# A nanobody against Gemmiger TnpV: design review

The starting design was a 112-residue nanobody set against a largely helical site on the TnpV protein of Gemmiger.

Target sequence: MDMTNLNGYLVPKMAMKETHRPPVGRIGLQREKFLQENHSLLYDKMLLDGTLYSDLKQTEQRYWEQVEQTITKLLVSNPAPDKNNDPLGWTAHMNSLQAQAAELAMPIVTSL

Starting nanobody: EVQLVESGGGLVQAGGSLRLSCVASGISSSLDYAAWYRQPPGNERDWVATITPTGTRYADSVKGRFTVSRDNAKNTLYLQMNSLEPEDTATYYCWDIREFIWGQGTLVTVSS

This is the structural model for those sequences.
């Protein structure tokens, strides 16, 4: 097995290729902050056993899927005004729906 | 400052096919959580399909006939529409869920 140097440690080259993973986005960073501040022992365990990245990415995925589903339902029950006739009303309506969807999805970020 | 532009709409006979494209531009656009909606004449917007990093979902009315896909290299979302019916006549919109941005729409007319 070929080895390479990473910050003073010898690691397999196949492990280096597996580091091409998408960065954690805004929601994942919020989850990480929540874990660090409120569940530091769990955070440390996840960091040491290598499960932190997966937890943060799965949290992001569930969050955005919930936001999408919530917006879809809210648009059926609360249609937006016509954007061409009332662009300010449309913007305010869509911003309100985004805020409601984010609020409903936030428990995903803070769940155990 | 994300901008979404739909294209590929037009007039097609029932039973025909069309492929819609949605091109995203802007610094933060990725279309990794994206959706297609449609608005039939005189009606509200209906959800059509959603794509996320883990999969796709479809409205029952289009399942088996429509396929959503994404070309990461082109930052483009596609909607392949097969076996088109007159009831599919609508303006089709793409939606970037994370950026909360909607496109201007492309008109699809399906004649009997």
């Amino acid at each position: 097995m070929d080895m390479t140097n990473l910050n003073g440690y010898l690691v397999p080259k196949m492990a280096m290729k597996e580091t091409h993973r998408p960065p954690v986005g805004r929601i994942g960073l919020q989850r990480e902050k929540f874990l660090q501040e409120n569940h530091s022992l769990l955070y440390d365990k996840m960091l040491l056993d290598g499960t932190l990245y997966s937890d943060l990415k799965q949290t992001e995925q569930r969050y955005w899927e919930q936001v999408e589903q919530t917006i879809t339902k809210l648009l059926v029950s609360n249609p937006a005004p016509d954007k061409n006739n009332d662009p300010l009303g449309w913007t305010a309506h869509m911003n309100s729906l985004q805020a409601q969807a984010a609020e409903l999805a936030m428990p995903i970020v803070t769940s155990l | 400052e994300v901008q979404l532009v739909e294209s590929g709409g037009g007039l097609v006979q029932a039973g025909g096919s069309l492929r819609l494209s949605c091109v995203a531009s802007g610094i933060s656009s990725s279309l990794d959580y994206a959706a297609w909606y449609r608005q039939p004449p005189g009606n509200e917007r209906d959800w059509v399909a959603t794509i996320t990093p883990t999969g796709t979902r479809y409205a029952d009315s289009v399942k088996g006939r429509f396929t959503v896909s994404r070309d990461n290299a082109k930052n483009t979302l596609y909607l392949q529409m097969n076996s088109l019916e007159p009831e599919d006549t609508a303006t089709y919109y793409c939606w970037d869920i994370r950026e909360f941005i909607w496109g201007q729409g492309t008109l699809v007319t399906v004649s009997s």

Numbering is sequential along each chain, not by an antibody scheme. All structures and binding effects described here were computed, not measured.

The binder lay along the target helix running from Q61 to L75. In CDR1, Y33 rested on target Q61 and W64. CDR2 supplied polar contacts, T54 to target E65, and T50 and R57 to target E68. CDR3 residues W95, I97, R98 and F100 covered target W64, E68, I71, M94 and Q98. Framework residues Y37, E44, W47 and W102 extended the interface over target T72, L75, P79, W90 and M94.

Each mutant was made from and compared with the template, meaning the best design so far.

## 1. D32Y and R98E

Together, D32Y and R98E improved predicted binding, and the mutant became the template. In CDR1, Y32 reached target P22, whereas the aspartate had no steady partner. In CDR3, E98 stayed against target W64 and added a backbone hydrogen bond to target R26. Removing a positive charge near that arginine may have helped, although E98 lay near the like-charged target E60 and binder T50 lost its hydrogen bond to E68.

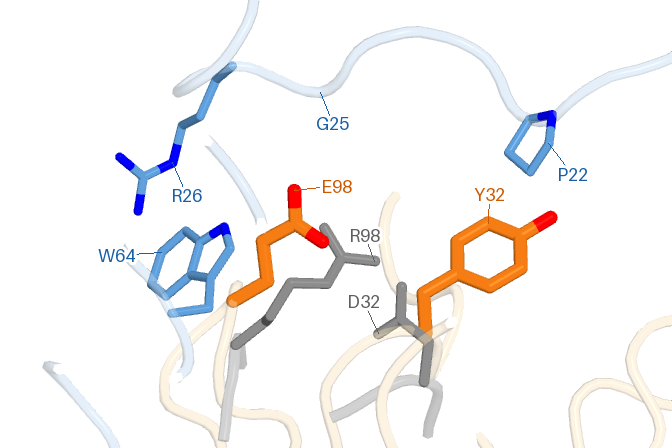
R98E and D32Y with target P22, G25, R26 and W64 (old side chains gray, new ones orange, target residues blue). Only one of the repeated predictions is pictured each time, with dashes for its possible hydrogen bonds; some don't hold up in repeat predictions, and the text doesn't count them.

## 2. Y32D and I97T

The Y32D and I97T mutant was a far poorer predicted binder, with no reliable placement on the target. Y32 had touched target P22, and I97 had lain against target W64 and E68. A smaller, polar threonine would plausibly cover that tryptophan less well, but the two mutations were not separated.

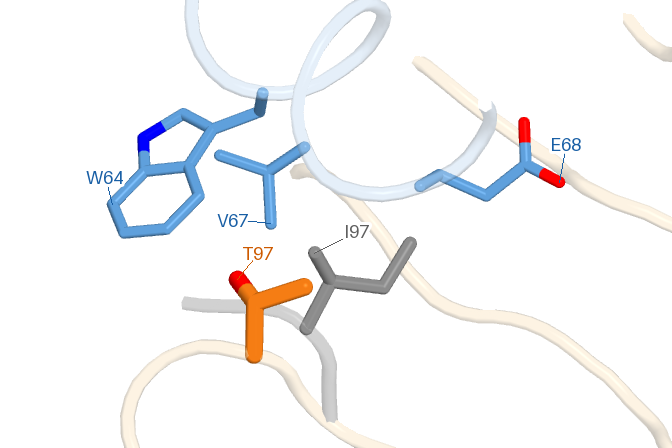
I97T, laid onto the template's pose, with target W64, V67 and E68.

## 3. T54L

T54L left predicted binding essentially unchanged, so the template stayed. The CDR2 threonine, by now hydrogen-bonded to target Q61, gave way to a leucine resting on Q58 and Q61, and binder T52 also met Q61. The extra packing may have just offset the lost bond.

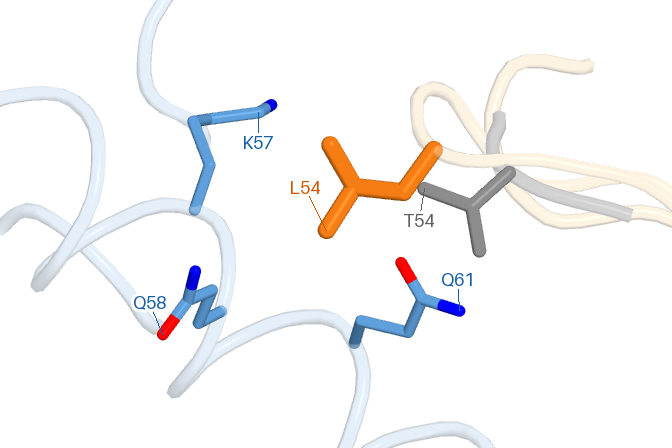
T54L with target K57, Q58 and Q61.

## 4. Y32L and Y33K

With Y32L and Y33K, the modelled interface deteriorated sharply, and no dependable pose emerged. The template's tyrosines had covered target P22 (Y32) and E60, Q61 and W64 (Y33). Losing both broad rings probably cost more than a lysine near E60 could repay.

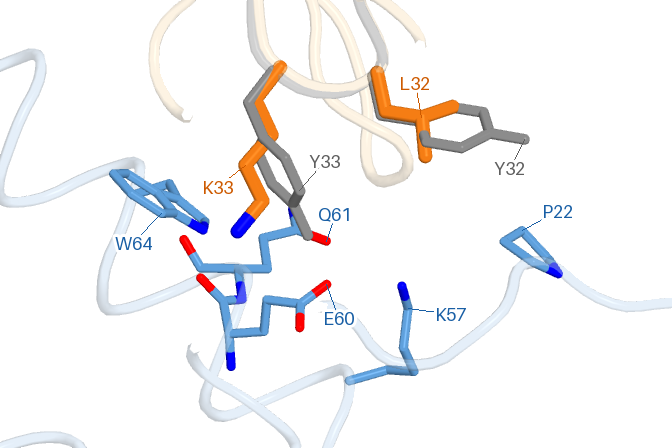
Y33K and Y32L, laid onto the template's pose, with target P22, K57, E60, Q61 and W64.

## 5. Y33I

Y33I alone reduced predicted binding. Isoleucine still touched target W64 but no longer E60 or Q61, and binder E98 lost its backbone bond to R26. The position appeared to need the ring's reach as well as its hydrophobicity.

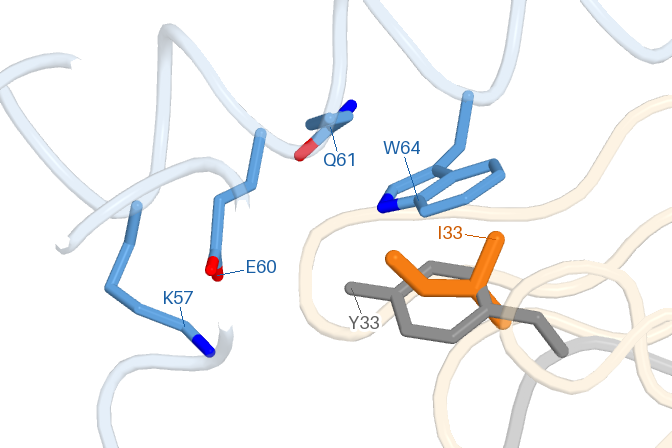
Y33I with target K57, E60, Q61 and W64.

## 6. G55R

G55R gave a better predicted binder and was carried forward. The CDR2 glycine had made no lasting contact, while arginine formed a salt bridge with target E65, suiting this acidic stretch of helix. Nearby, binder T50 regained its hydrogen bond to E68, W47 settled against E68, and T52 against Q61.

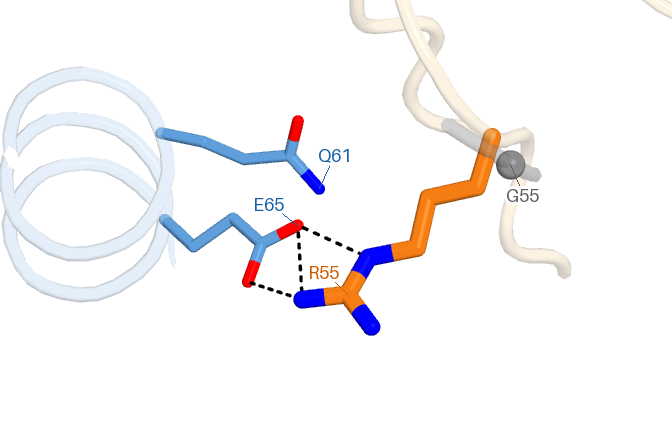
G55R with target Q61 and E65.

## 7. T50S and F100I

Combining T50S with F100I greatly reduced predicted binding and left the pose uncertain. T50 had hydrogen-bonded to target E68, and F100 had spanned target I71, M94 and Q98. Since serine keeps a hydroxyl, losing the ring on that mostly nonpolar patch was the likelier cause, though neither mutation was tried alone.

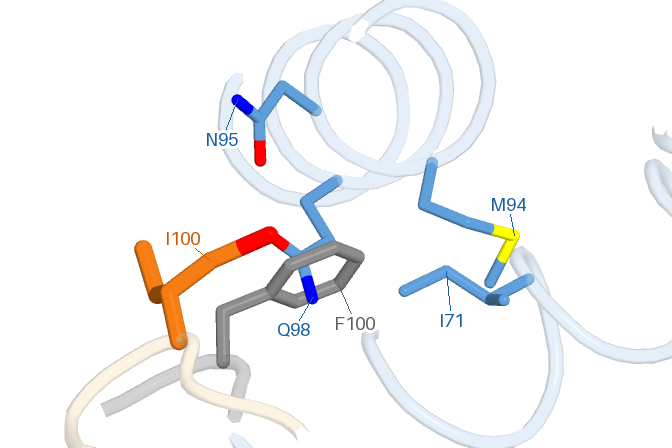
F100I with target I71, M94, N95 and Q98.

## 8. Y32D and T54S

Predicted binding was about the same after Y32D and T54S, and neither was kept. D32 gave up the tyrosine's contacts with target P22 and P23, while S54 kept the hydrogen bond to Q61 without the packing. This suggested that Y32 was dispensable, pointing indirectly to R98E in mutant 1 and I97T in mutant 2 as the influential mutations.

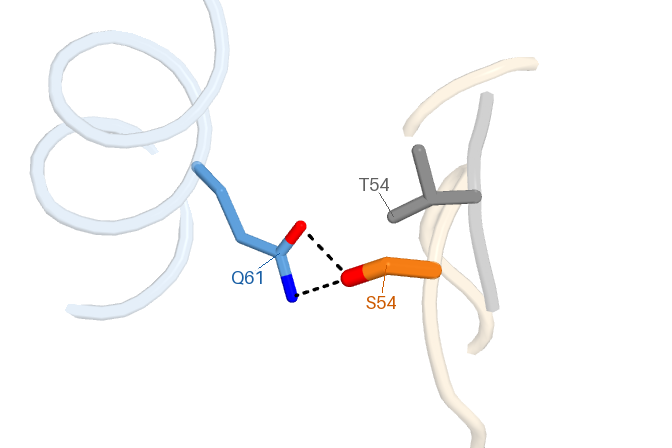
T54S with target Q61.

## 9. R55L

R55L made a poorer predicted binder. Leucine only grazed target Q61 and E65, the salt bridge disappeared, and binder T50 lost its bond to E68. Arginine's advantage over both glycine and leucine therefore probably came from its charge and reach.

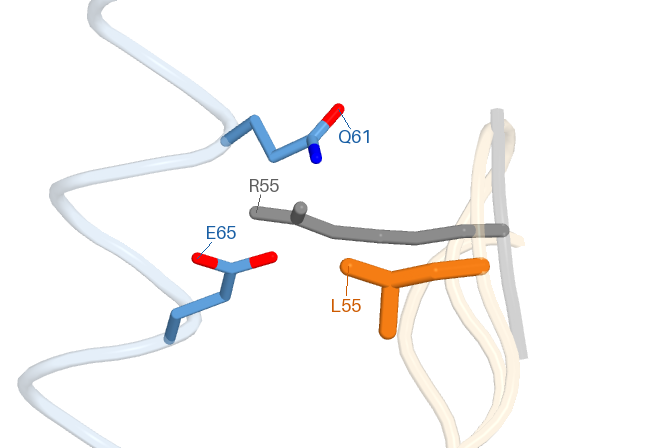
R55L with target Q61 and E65.

## 10. R55S and E98R

The modelled interface deteriorated markedly with R55S and E98R. Serine scarcely reached target Q61 and E65, forfeiting the salt bridge. R98 still lay on target W64 but lacked the backbone bond to R26, and binder Y33 slipped off E60. The drop exceeded that from R55L, consistent with a cost at both positions.

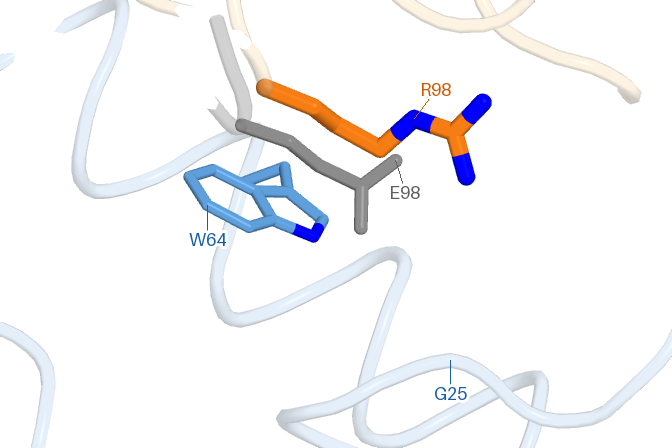
E98R with target G25 and W64.

## 11. T52R and T54H

T52R with T54H reduced predicted binding severely. Both threonines had hydrogen-bonded to and rested on target Q61. H54 kept a bond to it, while R52 instead formed salt bridges with target E65 and E68. Binder Y33 lost contact with E60, and W47 with E68. The larger side chains may have crowded a region where binder R55 and R57 already served those glutamates.

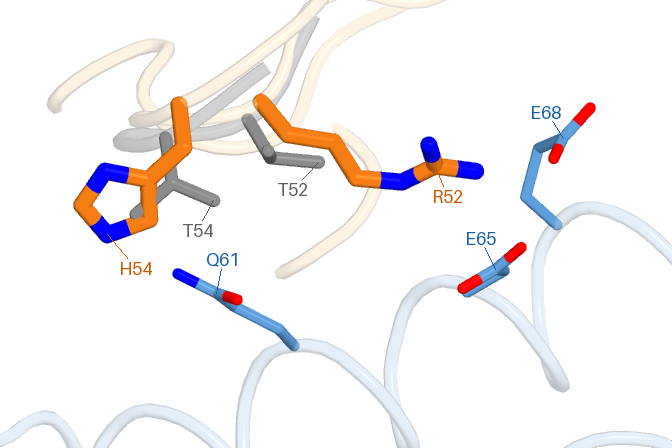
T52R and T54H with target Q61, E65 and E68.

## 12. I97L

After I97L, predicted binding was effectively unchanged, and the template kept isoleucine. Leucine covered the same target residues, W64 and E68, although binder W95 lost contact with E68. Either aliphatic shape seemed to fit.

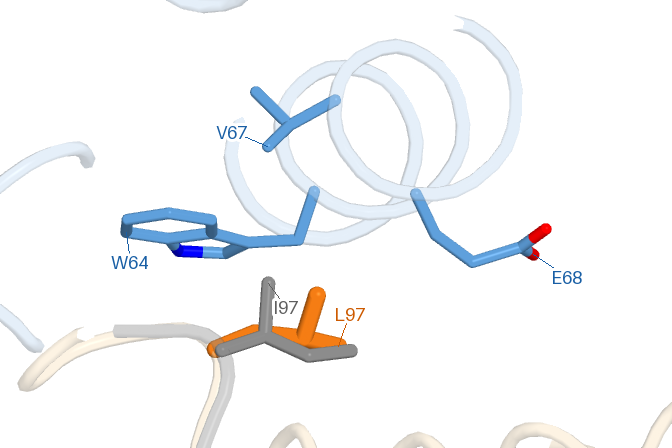
I97L with target W64, V67 and E68.

## 13. S28G

S28G was neither a better nor a poorer predicted binder and was not retained. This CDR1 position had no steady contact with the target as serine or glycine.

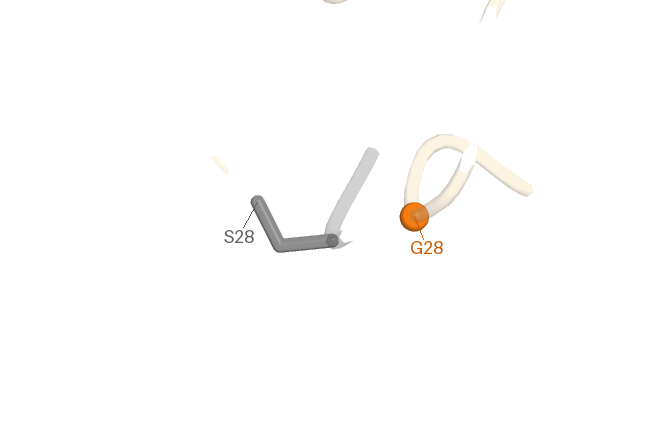
S28G, with no target residue close enough to be drawn.

## 14. T50H

Predicted binding fell steeply with T50H. Histidine kept the hydrogen bond to target E68 and pressed against E65 and E68, and binder W47 also bonded to E68. However, binder R57 lost its salt bridge with that glutamate, suggesting that the bulkier ring displaced a more valuable partner.

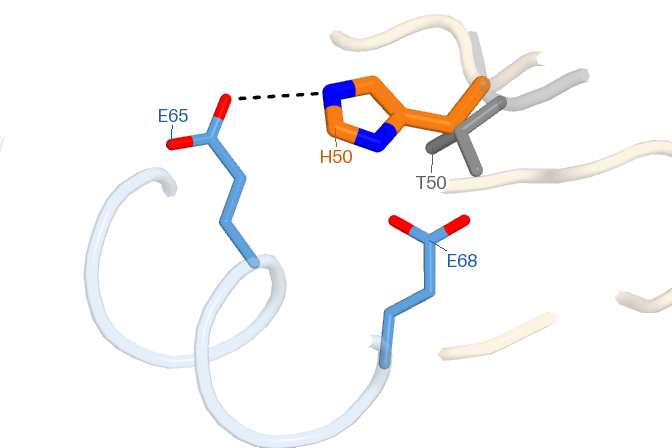
T50H with target E65 and E68.

## 15. T54L

On the template containing R55, T54L improved predicted binding and was adopted. Leucine again lay against target Q58 and Q61, but this time a backbone hydrogen bond to Q61 replaced the threonine's bond. Only G55R distinguished this mutant from mutant 3, so the neighbouring arginine may have positioned the loop to allow both packing and bonding.

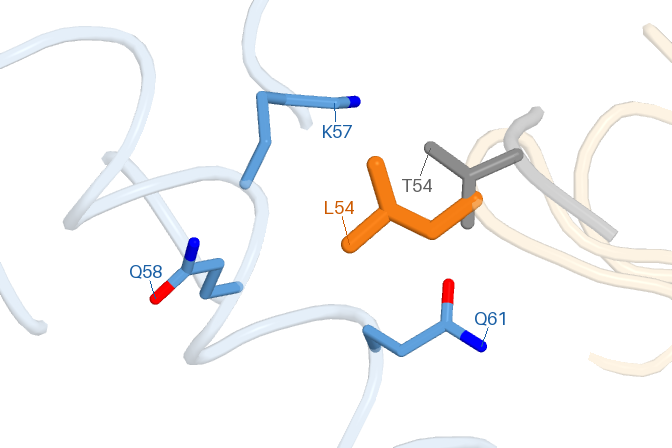
T54L with target K57, Q58 and Q61.

## 16. L54I

L54I was a poorer predicted binder. Isoleucine still touched target Q61 but lost Q58 and the backbone hydrogen bond; binder E98 also moved away from target E60. Branching next to the backbone, which threonine shares, may have suited this loop less well than leucine's longer reach.

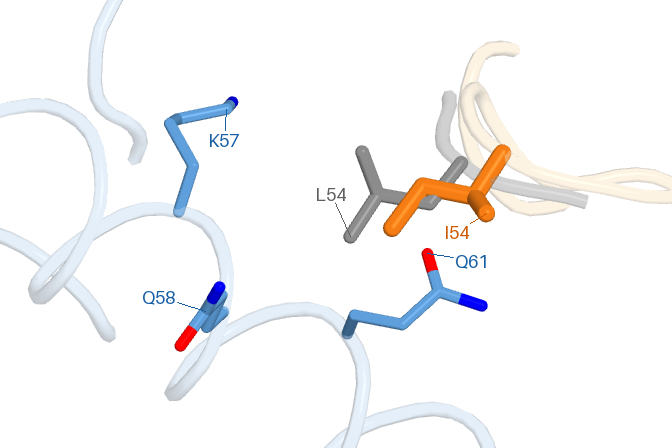
L54I with target K57, Q58 and Q61.

## 17. E98D

E98D caused the modelled interface to deteriorate. Aspartate kept the backbone bond to target R26 and the contact with W64, and it avoided the like charge of E60, which gained a hydrogen bond from binder Y33. But binder F100 shifted from target I71 and M94 onto W64. The shorter side chain probably rearranged CDR3 at the expense of that hydrophobic packing.

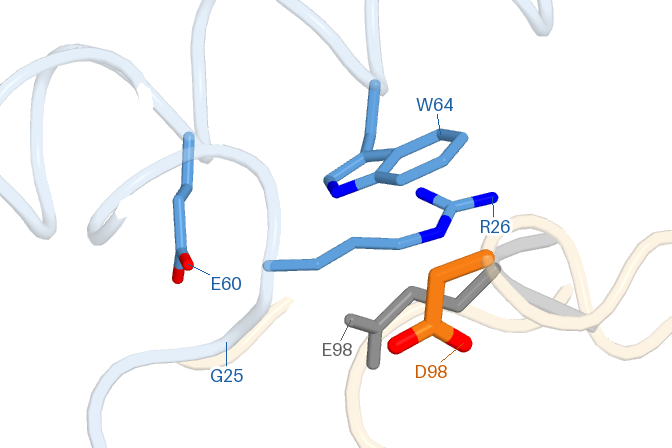
E98D with target G25, R26, E60 and W64.

## 18. W95L

W95L improved predicted binding, and the mutant became the template. The CDR3 tryptophan had rested on target E68 and I71, whereas leucine had no steady contact. Framework Y37 gained packing against target T72 and L75, so removing bulk may have let the framework sit closer.

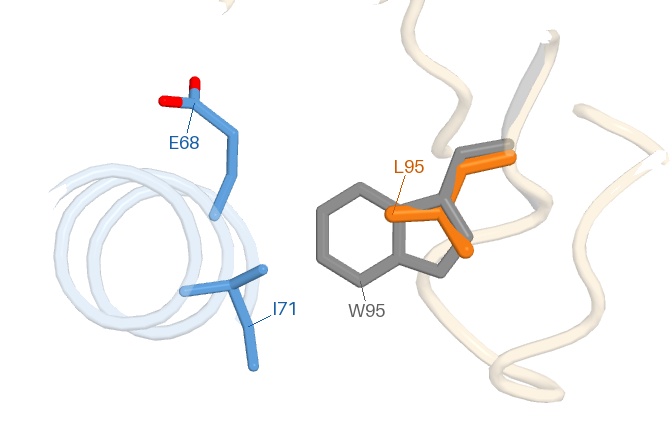
W95L with target E68 and I71.

## The final design

Mutant 18 was the best overall, carrying D32Y, T54L, G55R, W95L and R98E. It was a far better predicted binder than the start, with a confidently modelled interface.

Final nanobody: EVQLVESGGGLVQAGGSLRLSCVASGISSSLYYAAWYRQPPGNERDWVATITPLRTRYADSVKGRFTVSRDNAKNTLYLQMNSLEPEDTATYYCLDIEEFIWGQGTLVTVSS

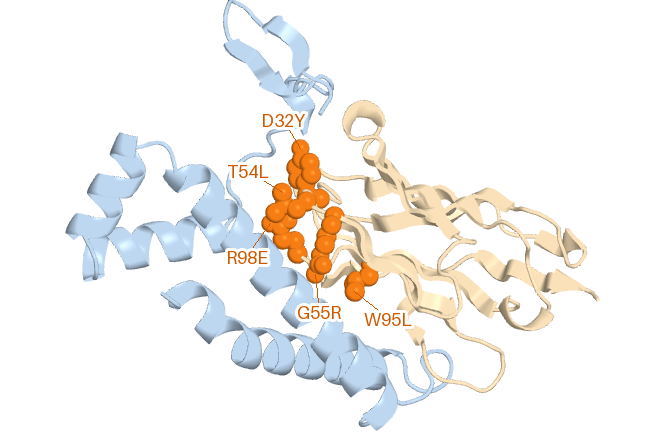
The whole final complex, with the target pale blue, the binder pale orange and side chains that differ from the start as orange spheres.

## What the target wants

The predictions favored nonpolar cover along the target's helices: tyrosine at binder position 33 against E60 and W64, isoleucine or leucine at 97 against W64 and E68, and probably phenylalanine at 100 over I71, M94 and Q98. Framework Y37, W47 and W102, never varied, continued this cover over T72, L75 and W90, with leucine preferred to tryptophan at nearby 95.

Charge was favored in specific places. Binder R55 paired with target E65, and R57 with E68, where a compact T50 added a hydrogen bond. Leucine at 54 suited target Q61 once R55 was present. Near target R26, the predictions favored glutamate at 98, and binder E99 formed a salt bridge with that arginine in the final model. Positions 28 and 32 seemed to matter little.

The predictions argued against losing the ring at 33, removing the charge at 55, shortening E98 or adding bulk at 50. Less certainly, since these came in pairs, they disfavored threonine at 97, isoleucine at 100, arginine at 98, and arginine at 52 with histidine at 54. New contacts, even salt bridges, did not help predicted binding when they cost established ones.